Mutating a minibinder against a phosphoesterase HXTX domain

The target is a phosphoesterase HXTX domain-containing protein from Candidatus Magasanikbacteria.

Target sequence: MQKIFHITAQVDLNLYPRWIDIFRETYDKPYPMHISLKTNTYCQEEATTHIKKELKELCKNYTTMHLQFHGIFTKKTDNGWSIMIRAEENTQLLKLQKEISKTFSTYGDHIAKQYAEFELSFIPHITIGRRLSDENFREAQNMIHDDSLATATIQKIVLTIVDNAVFEEWTDPQNKTVFVL

Starting binder: MFSDEEIEKMSAKELKELVEELIKKGKIKLLKKYGNFYSLKTKKGIILDVHFSGEKVPEVWLPLGSSPNVLPNNFSSPIDAVREFLKRKLKE

Predicted complex (target, then binder):
């Protein structure tokens, strides 16, 4: 049976402008705030136990990470506009992502072809708005008044395993395995 | 150097080669390279983050803002943002 897995770093903002909460409620539906470390990739159900074990062993080498964010960026894709907050480089996070990419390199059947290239071109960021129409994007820009950004901590690496790439499954705690750093 | 018309006709590969030449000549600052993702800045402060992938520019990231040194965020495709960046750079 085919599954989809996604590895993320859970991002806990420390001090941040309140407009970010209001913005995300309006334009991103409240996904848990995260940085993608391995994008959504197909695997067989039989592989899920191995993926969990490998990720557990890898995470043992890391402790809580502290991040700074430095800018708001936008991109337009075929699915609409995304609004992202870009993290300043963190040596431990870059090392972790590189080790995840290497450890799980045999899992290359990404939901979208470009995800493989994005994994190799890792730019740590959080997404605060996604799939915005041109009209919603223009409205969203009016809510953004300050590019001064928060600090954050990463204490949890999250493995999500789902049958379907839908919001209800991605946010269901029963689909998640959490590794505390 | 290159006219606006010439830049409009360039492929993604040619645009990448021009960007790399301008970096080598010190005419564009390469802030950071993430694999095939280039973070670029002109002397006037125009920023473009661009992903080059063979014959395509799959995405660009534009800082949010409205000053004259911020590229507009109304491009129909990412490659057009690269072309506008270069047109503005070559007019500096």
């Amino acid at each position: 049976m085919q599954k989809i897995f996604h590895i993320t770093a859970q991002v806990d903002l420390n001090l941040y402008p309140r407009w970010i909460d209001i913005f995300r409620e309006t334009y991103d539906k409240p996904y848990p705030m995260h940085i993608s470390l391995k994008t959504n990739t197909y695997c067989q159900e039989e592989a899920t136990t191995h993926i969990k074990k490998e990720l557990k062993e890898l995470c043992k080498n890391y402790t809580t990470m502290h991040l700074q964010f430095h800018g708001i960026f936008t991109k337009k894709t075929d699915n609409g506009w995304s609004i992202m907050i870009r993290a300043e480089e963190n040596t431990q996070l870059l090392k972790l992502q590189k080790e995840i990419s290497k450890t799980f390199s045999t899992y290359g059947d990404h939901i979208a072809k470009q995800y493989a290239e994005f994994e190799l071109s890792f730019i740590p960021h959080i997404t605060i708005g996604r799939r915005l129409s041109d009209e919603n994007f223009r409205e969203a820009q009016n809510m953004i008044h300050d590019d001064s950004l928060a600090t954050a901590t990463i204490q949890k690496i999250v493995l999500t395993i789902v049958d379907n790439a839908v919001f209800e499954e991605w946010t269901d705690p029963q689909n998640k395995t959490v590794f505390v750093l | 150097m290159f006219s606006d018309e010439e830049i409009e006709k360039m492929s993604a590969k040619e645009l990448k080669e021009l960007v790399e030449e301008l970096i080598k000549k010190g005419k564009i600052k390469l802030l950071k390279k993430y694999g095939n993702f280039y973070s670029l800045k002109t002397k006037k402060g125009i920023i473009l983050d661009v992903h080059f992938s063979g014959e395509k520019v799959p995405e660009v990231w534009l800082p949010l803002g409205s000053s004259p040194n911020v590229l507009p965020n109304n491009f129909s495709s990412p490659i057009d943002a690269v072309r506008e960046f270069l047109k503005r750079k070559l007019k500096e």

All structures and binding effects here are computed predictions, not laboratory measurements.

The first variant changes binder Ser53 to Glu, Pro63 to Phe and Asn73 to Leu. Ser53 hydrogen-bonds to target Glu117, Pro63 rests on target Phe73, and Asn73 lies against target Trp81 and Phe137. My read is a large predicted loss in affinity. No reliable complex emerges, perhaps partly because Glu53 would face another acid.

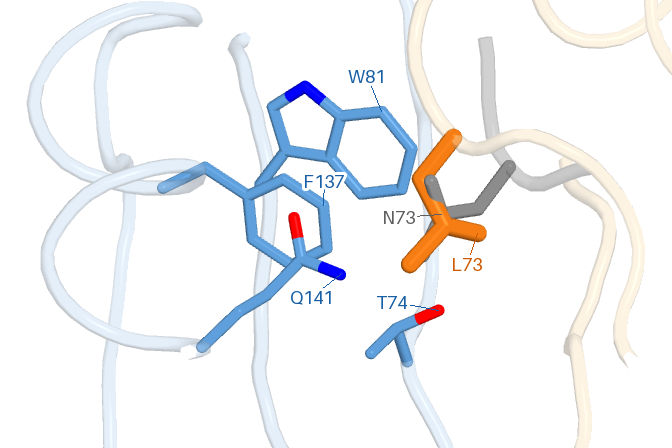
Binder Asn73 to Leu near target Trp81 and Phe137, with the old side chain gray, the new orange and target residues blue. Throughout, dashed lines are the polar contacts of just the one model drawn; the text follows the consensus of the predictions, so the two can differ.

Next come Gly35 to Phe, in a loop grazing target Leu120 and Ser121, and Ser39 to Asn, on a strand skimming target Arg86. This variant is predicted to be far less able to bind. Its placement is uncertain; the loop may need glycine's flexibility or small size.

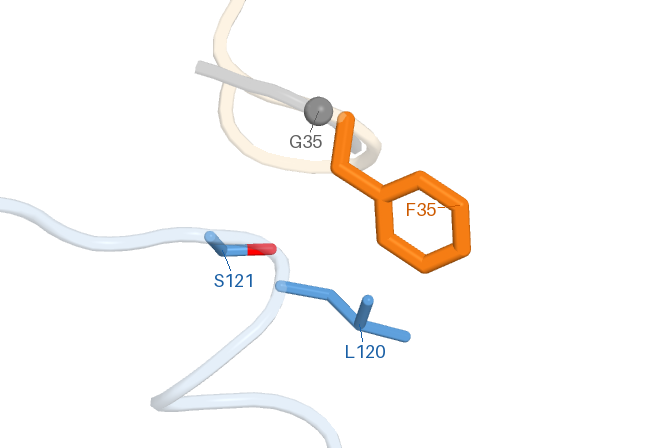
Gly35 to Phe beside target Leu120 and Ser121.

Another variant combines Asp49 to Tyr, Leu62 to Ser and Leu64 to Ser. Asp49 salt-bridges target Arg86, while the leucines make backbone hydrogen bonds with target Thr74 and Ile72, respectively. With these mutations, affinity is expected to fall sharply. The model cannot dock it convincingly, plausibly because serine gives up Leu64's hydrophobic contact with target Ile72 and Ile144.

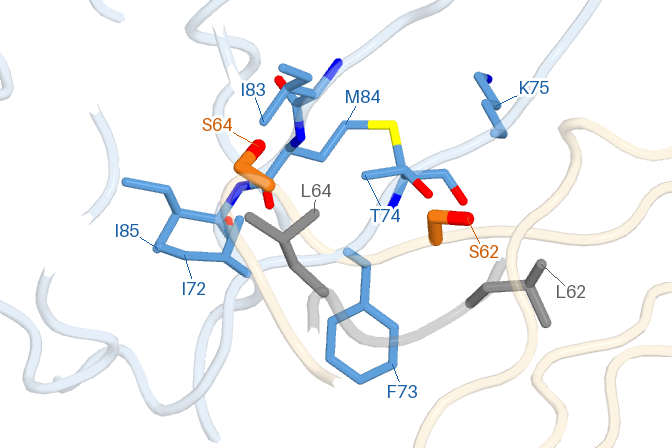
Leu64 to Ser and Leu62 to Ser, overlaid on the earlier pose, along target Ile72 to Lys75.

Now take Tyr34 to His, Ile47 to Glu and Pro63 to Lys. On the binder's first strand, Tyr34 contacts target Ser121 and Ile123; Ile47 has no steady partner, and Pro63 meets target Phe73. According to the model, binding increases. His34 keeps those contacts and hydrogen-bonds to target Glu89, Lys63 bonds to the target His70 backbone, and binder His51 to target Ser121. These polar additions may explain the gain, and all three mutations carry forward.

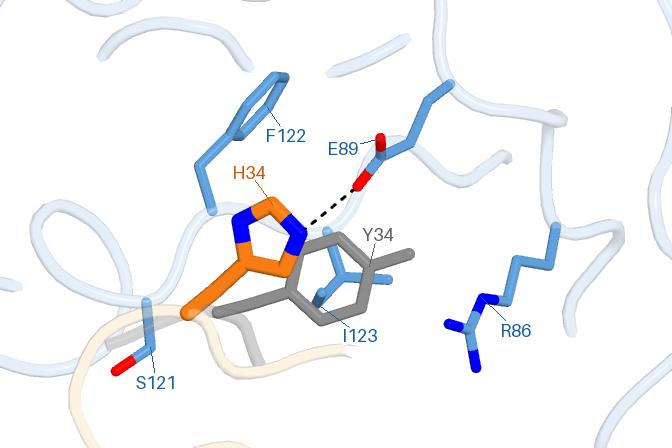
Tyr34 to His among target Glu89, Ser121 and Ile123.

Two loop mutations follow: Leu64 to Tyr, against target Ile72, Thr74, Gln141 and Ile144, and Phe75 to Ile, which brushes target Lys76 and Trp81. My read is a predicted loss in affinity relative to the best design so far. Tyr64 keeps the same partners, but binder Lys32 loses its salt bridge to target Glu89, so the cost may arise elsewhere in the interface.

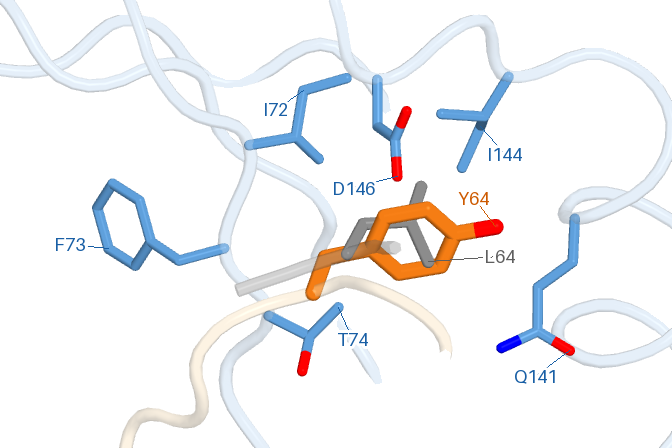
Leu64 to Tyr near target Ile72, Gln141 and Ile144.

His51 to Lys and Glu59 to Asp are then tried with Phe75 to Ile. His51 meets target Glu117, Phe118 and Ser121, Glu59 salt-bridges target Lys75, and Phe75 is peripheral. The binder is predicted to bind much less well. No dependable arrangement appears; the shorter Asp may struggle to reach the lysine, or the histidine ring may be missed.

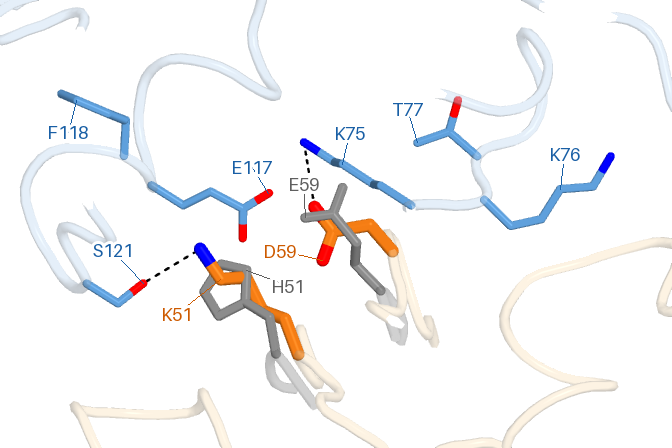
His51 to Lys and Glu59 to Asp near target Lys75, Glu117 and Phe118.

On the binder's fourth strand, the next variant changes Pro58 to Asn and Lys63 to Pro. Pro58 has no lasting contact, while Lys63 touches target His70 and Phe73. Affinity should rise, by the prediction. The restored Pro63 keeps only Phe73 and Asn58 makes glancing contacts, but binder Val60 gains a backbone hydrogen bond with target Lys76. Removing Pro58 may let the strands pair further. Both mutations are kept.

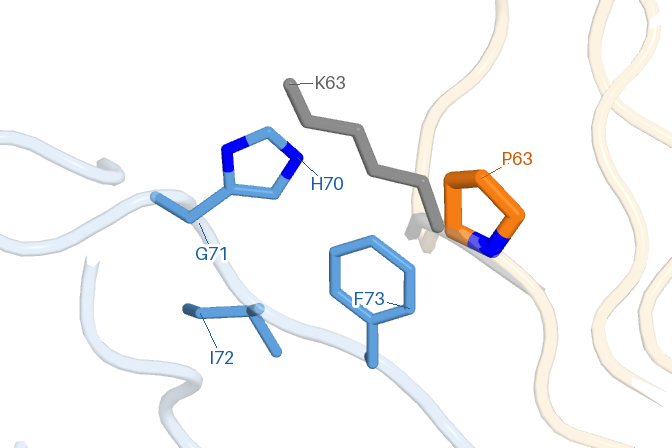
Lys63 to Pro beside target His70 and Phe73.

Then come Glu47 to Lys, Lys56 to Arg and Glu59 to Gln. Glu47 grazes target Phe73, Lys56 salt-bridges target Asp78, and Glu59 lies along target Lys75. The model predicts decreased binding compared with the best design so far. Arg56 keeps the bridge and Gln59 adds contacts with target Thr77 and Phe118, so I suspect charge: two acids disappear near a target strand bearing Lys75 and Lys76.

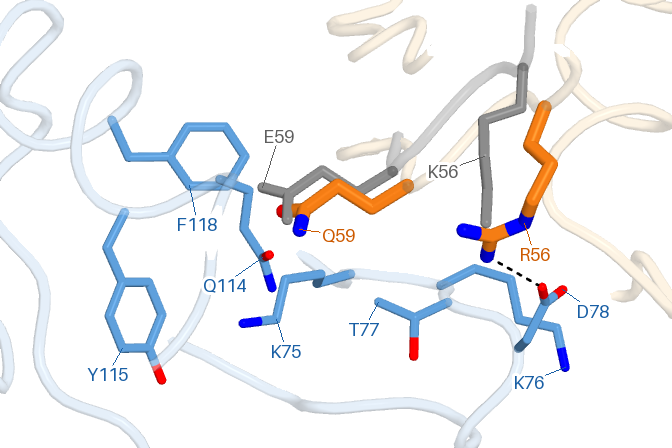
Glu59 to Gln and Lys56 to Arg near target Lys75, Asp78 and Phe118.

Asp49 to Asn alters the partner of target Arg86, and Val60 to Ala trims a side chain resting on target Lys76. My read is no real difference in predicted affinity, so neither is adopted. Ala60 retains the backbone bond, and binder Glu47 takes over the salt bridge, which may compensate.

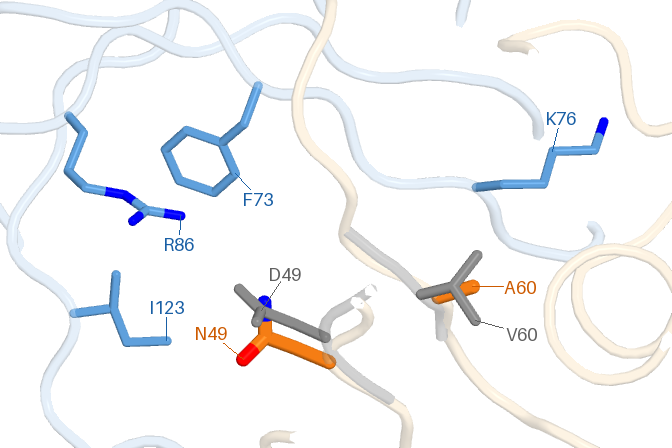
Val60 to Ala and Asp49 to Asn near target Lys76 and Arg86.

The following variant has Asp49 to Ser, Leu62 to Tyr and Leu64 to Met. Asp49 pairs with target Arg86, Leu62 touches target Thr74 and Trp81, and Leu64 sits by target Ile72 and Ile144. The binder is predicted to bind about as well, and the best design so far stands. Ser49 loses the bridge, both backbone pairings survive, and Met64 also reaches target Ile83 and Phe137. Either the bridge matters little or extra packing offsets it.

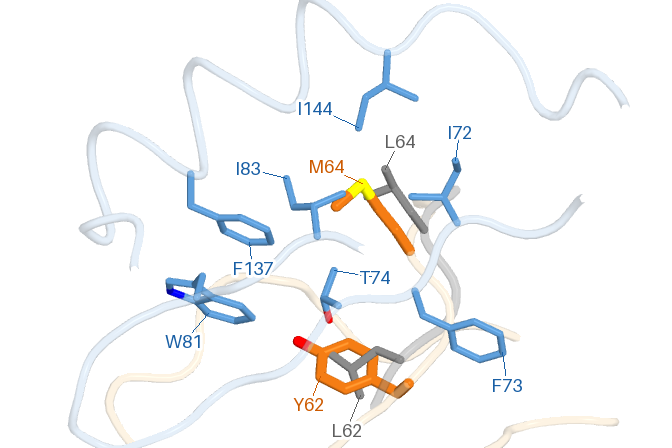
Leu64 to Met and Leu62 to Tyr near target Ile72, Trp81 and Phe137.

Consider His34 to Ser, Val60 to Glu and Trp61 to Asn. His34 contacts target Leu120 and Ser121, Val60 pairs with target Lys76, and Trp61 spans target Lys75, Met84, Ile123 and His125. Expected affinity falls steeply. The complex is no longer well defined, most plausibly because Asn cannot cover the indole's broad, largely nonpolar patch.

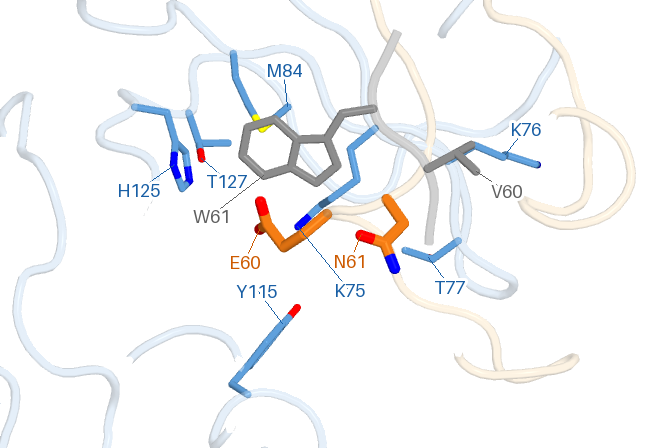
Trp61 to Asn and Val60 to Glu, overlaid on the earlier pose, near target Lys75, Met84 and His125.

Next are Glu59 to Thr, Pro63 to Leu and Asn73 to Trp. The first two residues touch target Lys75 and Phe73, respectively; Asn73 hydrogen-bonds to target Thr74 and contacts Trp81 and Phe137. The model predicts decreased binding. The binder shifts, Val60 loses its backbone bond, and Trp73 trades the old contacts for a backbone bond to target Gln141, suggesting it is too bulky there.

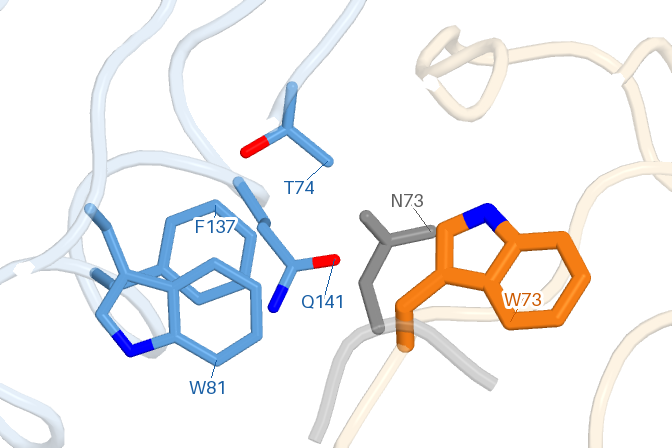
Asn73 to Trp near target Thr74, Trp81 and Gln141.

His34 to Tyr is paired with Phe75 to Trp. His34 hydrogen-bonds to the target Leu120 backbone, and Phe75 skims target Lys76, Trp81 and Asp134. I read this as a large predicted loss in affinity. Tyr34 gives up Leu120, and binder Leu62 and Ser76 lose contacts with target Trp81 and Lys76. Trp75 may disturb its neighbours, though these modest changes hardly explain the size of the drop.

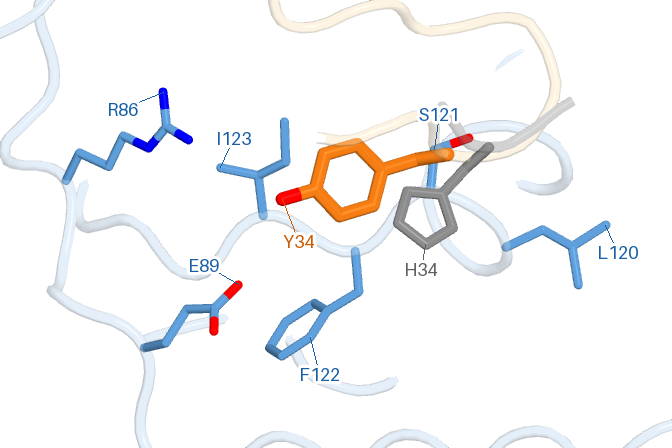
His34 to Tyr near target Leu120, Ser121 and Ile123.

Another variant makes Lys56 to Met, Glu59 to Ala and Pro63 to Leu, at residues facing target Asp78, Lys75 and Phe73, respectively. It is predicted to be far less able to bind. The model finds no trustworthy placement, perhaps because two complementary charges vanish together.

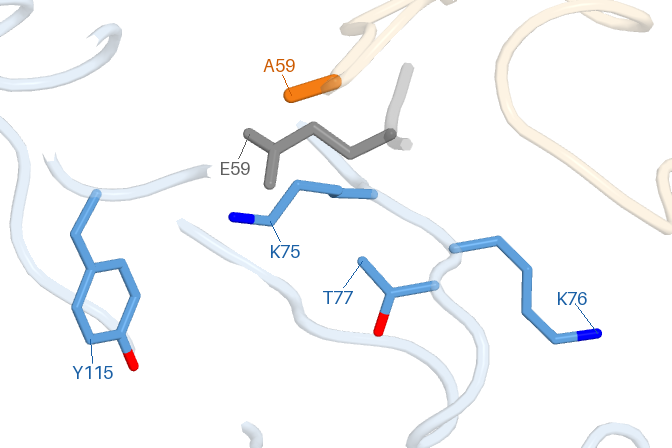
Glu59 to Ala near target Lys75 and Thr77.

Now come Lys32 to Glu, Glu59 to Gln and Val60 to Leu. Lys32 only brushes target Phe122 and Ile123, while the others meet target Lys75 and Lys76. Affinity is expected to drop greatly. The docking becomes uncertain; Glu32 might repel target Glu89, and Gln59 again removes an acid.

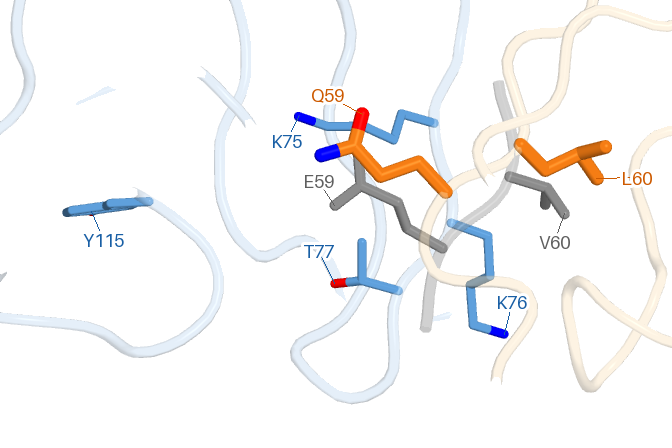
Glu59 to Gln and Val60 to Leu near target Lys75 and Lys76.

Phe37 to Trp, Glu59 to Phe and Phe75 to Leu are tried together. Phe37 rests on target Ser121 and Ile123, Glu59 on target Lys75, and Phe75 lightly on target Trp81. According to the model, binding decreases sharply. No credible complex forms, possibly because bigger rings at 37 and 59 crowd the interface.

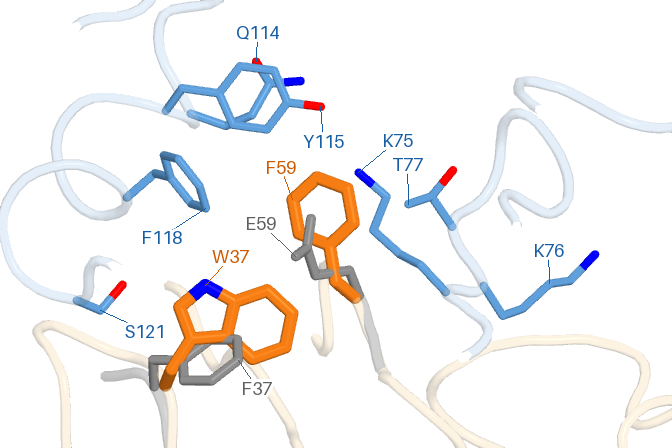
Phe37 to Trp and Glu59 to Phe, overlaid on the earlier pose, near target Lys75, Phe118 and Ser121.

The best design overall carries Tyr34 to His, Ile47 to Glu and Pro58 to Asn, with Pro63 restored. It has a confidently modelled interface and is predicted to bind far better than the start.

Final binder: MFSDEEIEKMSAKELKELVEELIKKGKIKLLKKHGNFYSLKTKKGIELDVHFSGEKVNEVWLPLGSSPNVLPNNFSSPIDAVREFLKRKLKE

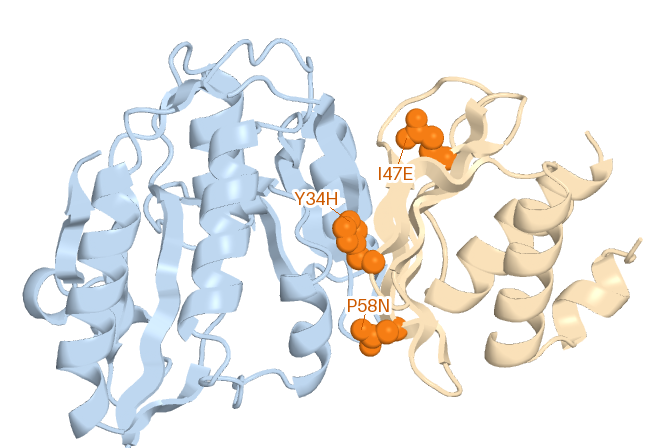
The final complex, target pale blue and binder pale orange, with side chains that differ from the start as orange spheres.

The predictions favor a binder that pairs its backbone at 60, 62 and 64 with target Lys76, Thr74 and Ile72. Around that strand they favor Trp61 over target Met84 and Ile123, Leu or Met at 64 by target Ile144, and a compact polar Asn73 by target Thr74. His34 and Phe37 suit the target's Leu120 to Ile123 stretch, His51 suits target Glu117, and a base at 56 suits target Asp78. Glu59 is worth keeping beside target Lys75, since every variant replacing it is predicted to bind worse. Positions 49, 60 and 62 tolerate some change.

The predictions argue against small polar residues at 61 or 64, added bulk at 35 or 73, replacing Phe75, and perhaps proline at 58. Because mutations always come in groups, each single-position preference remains an inference.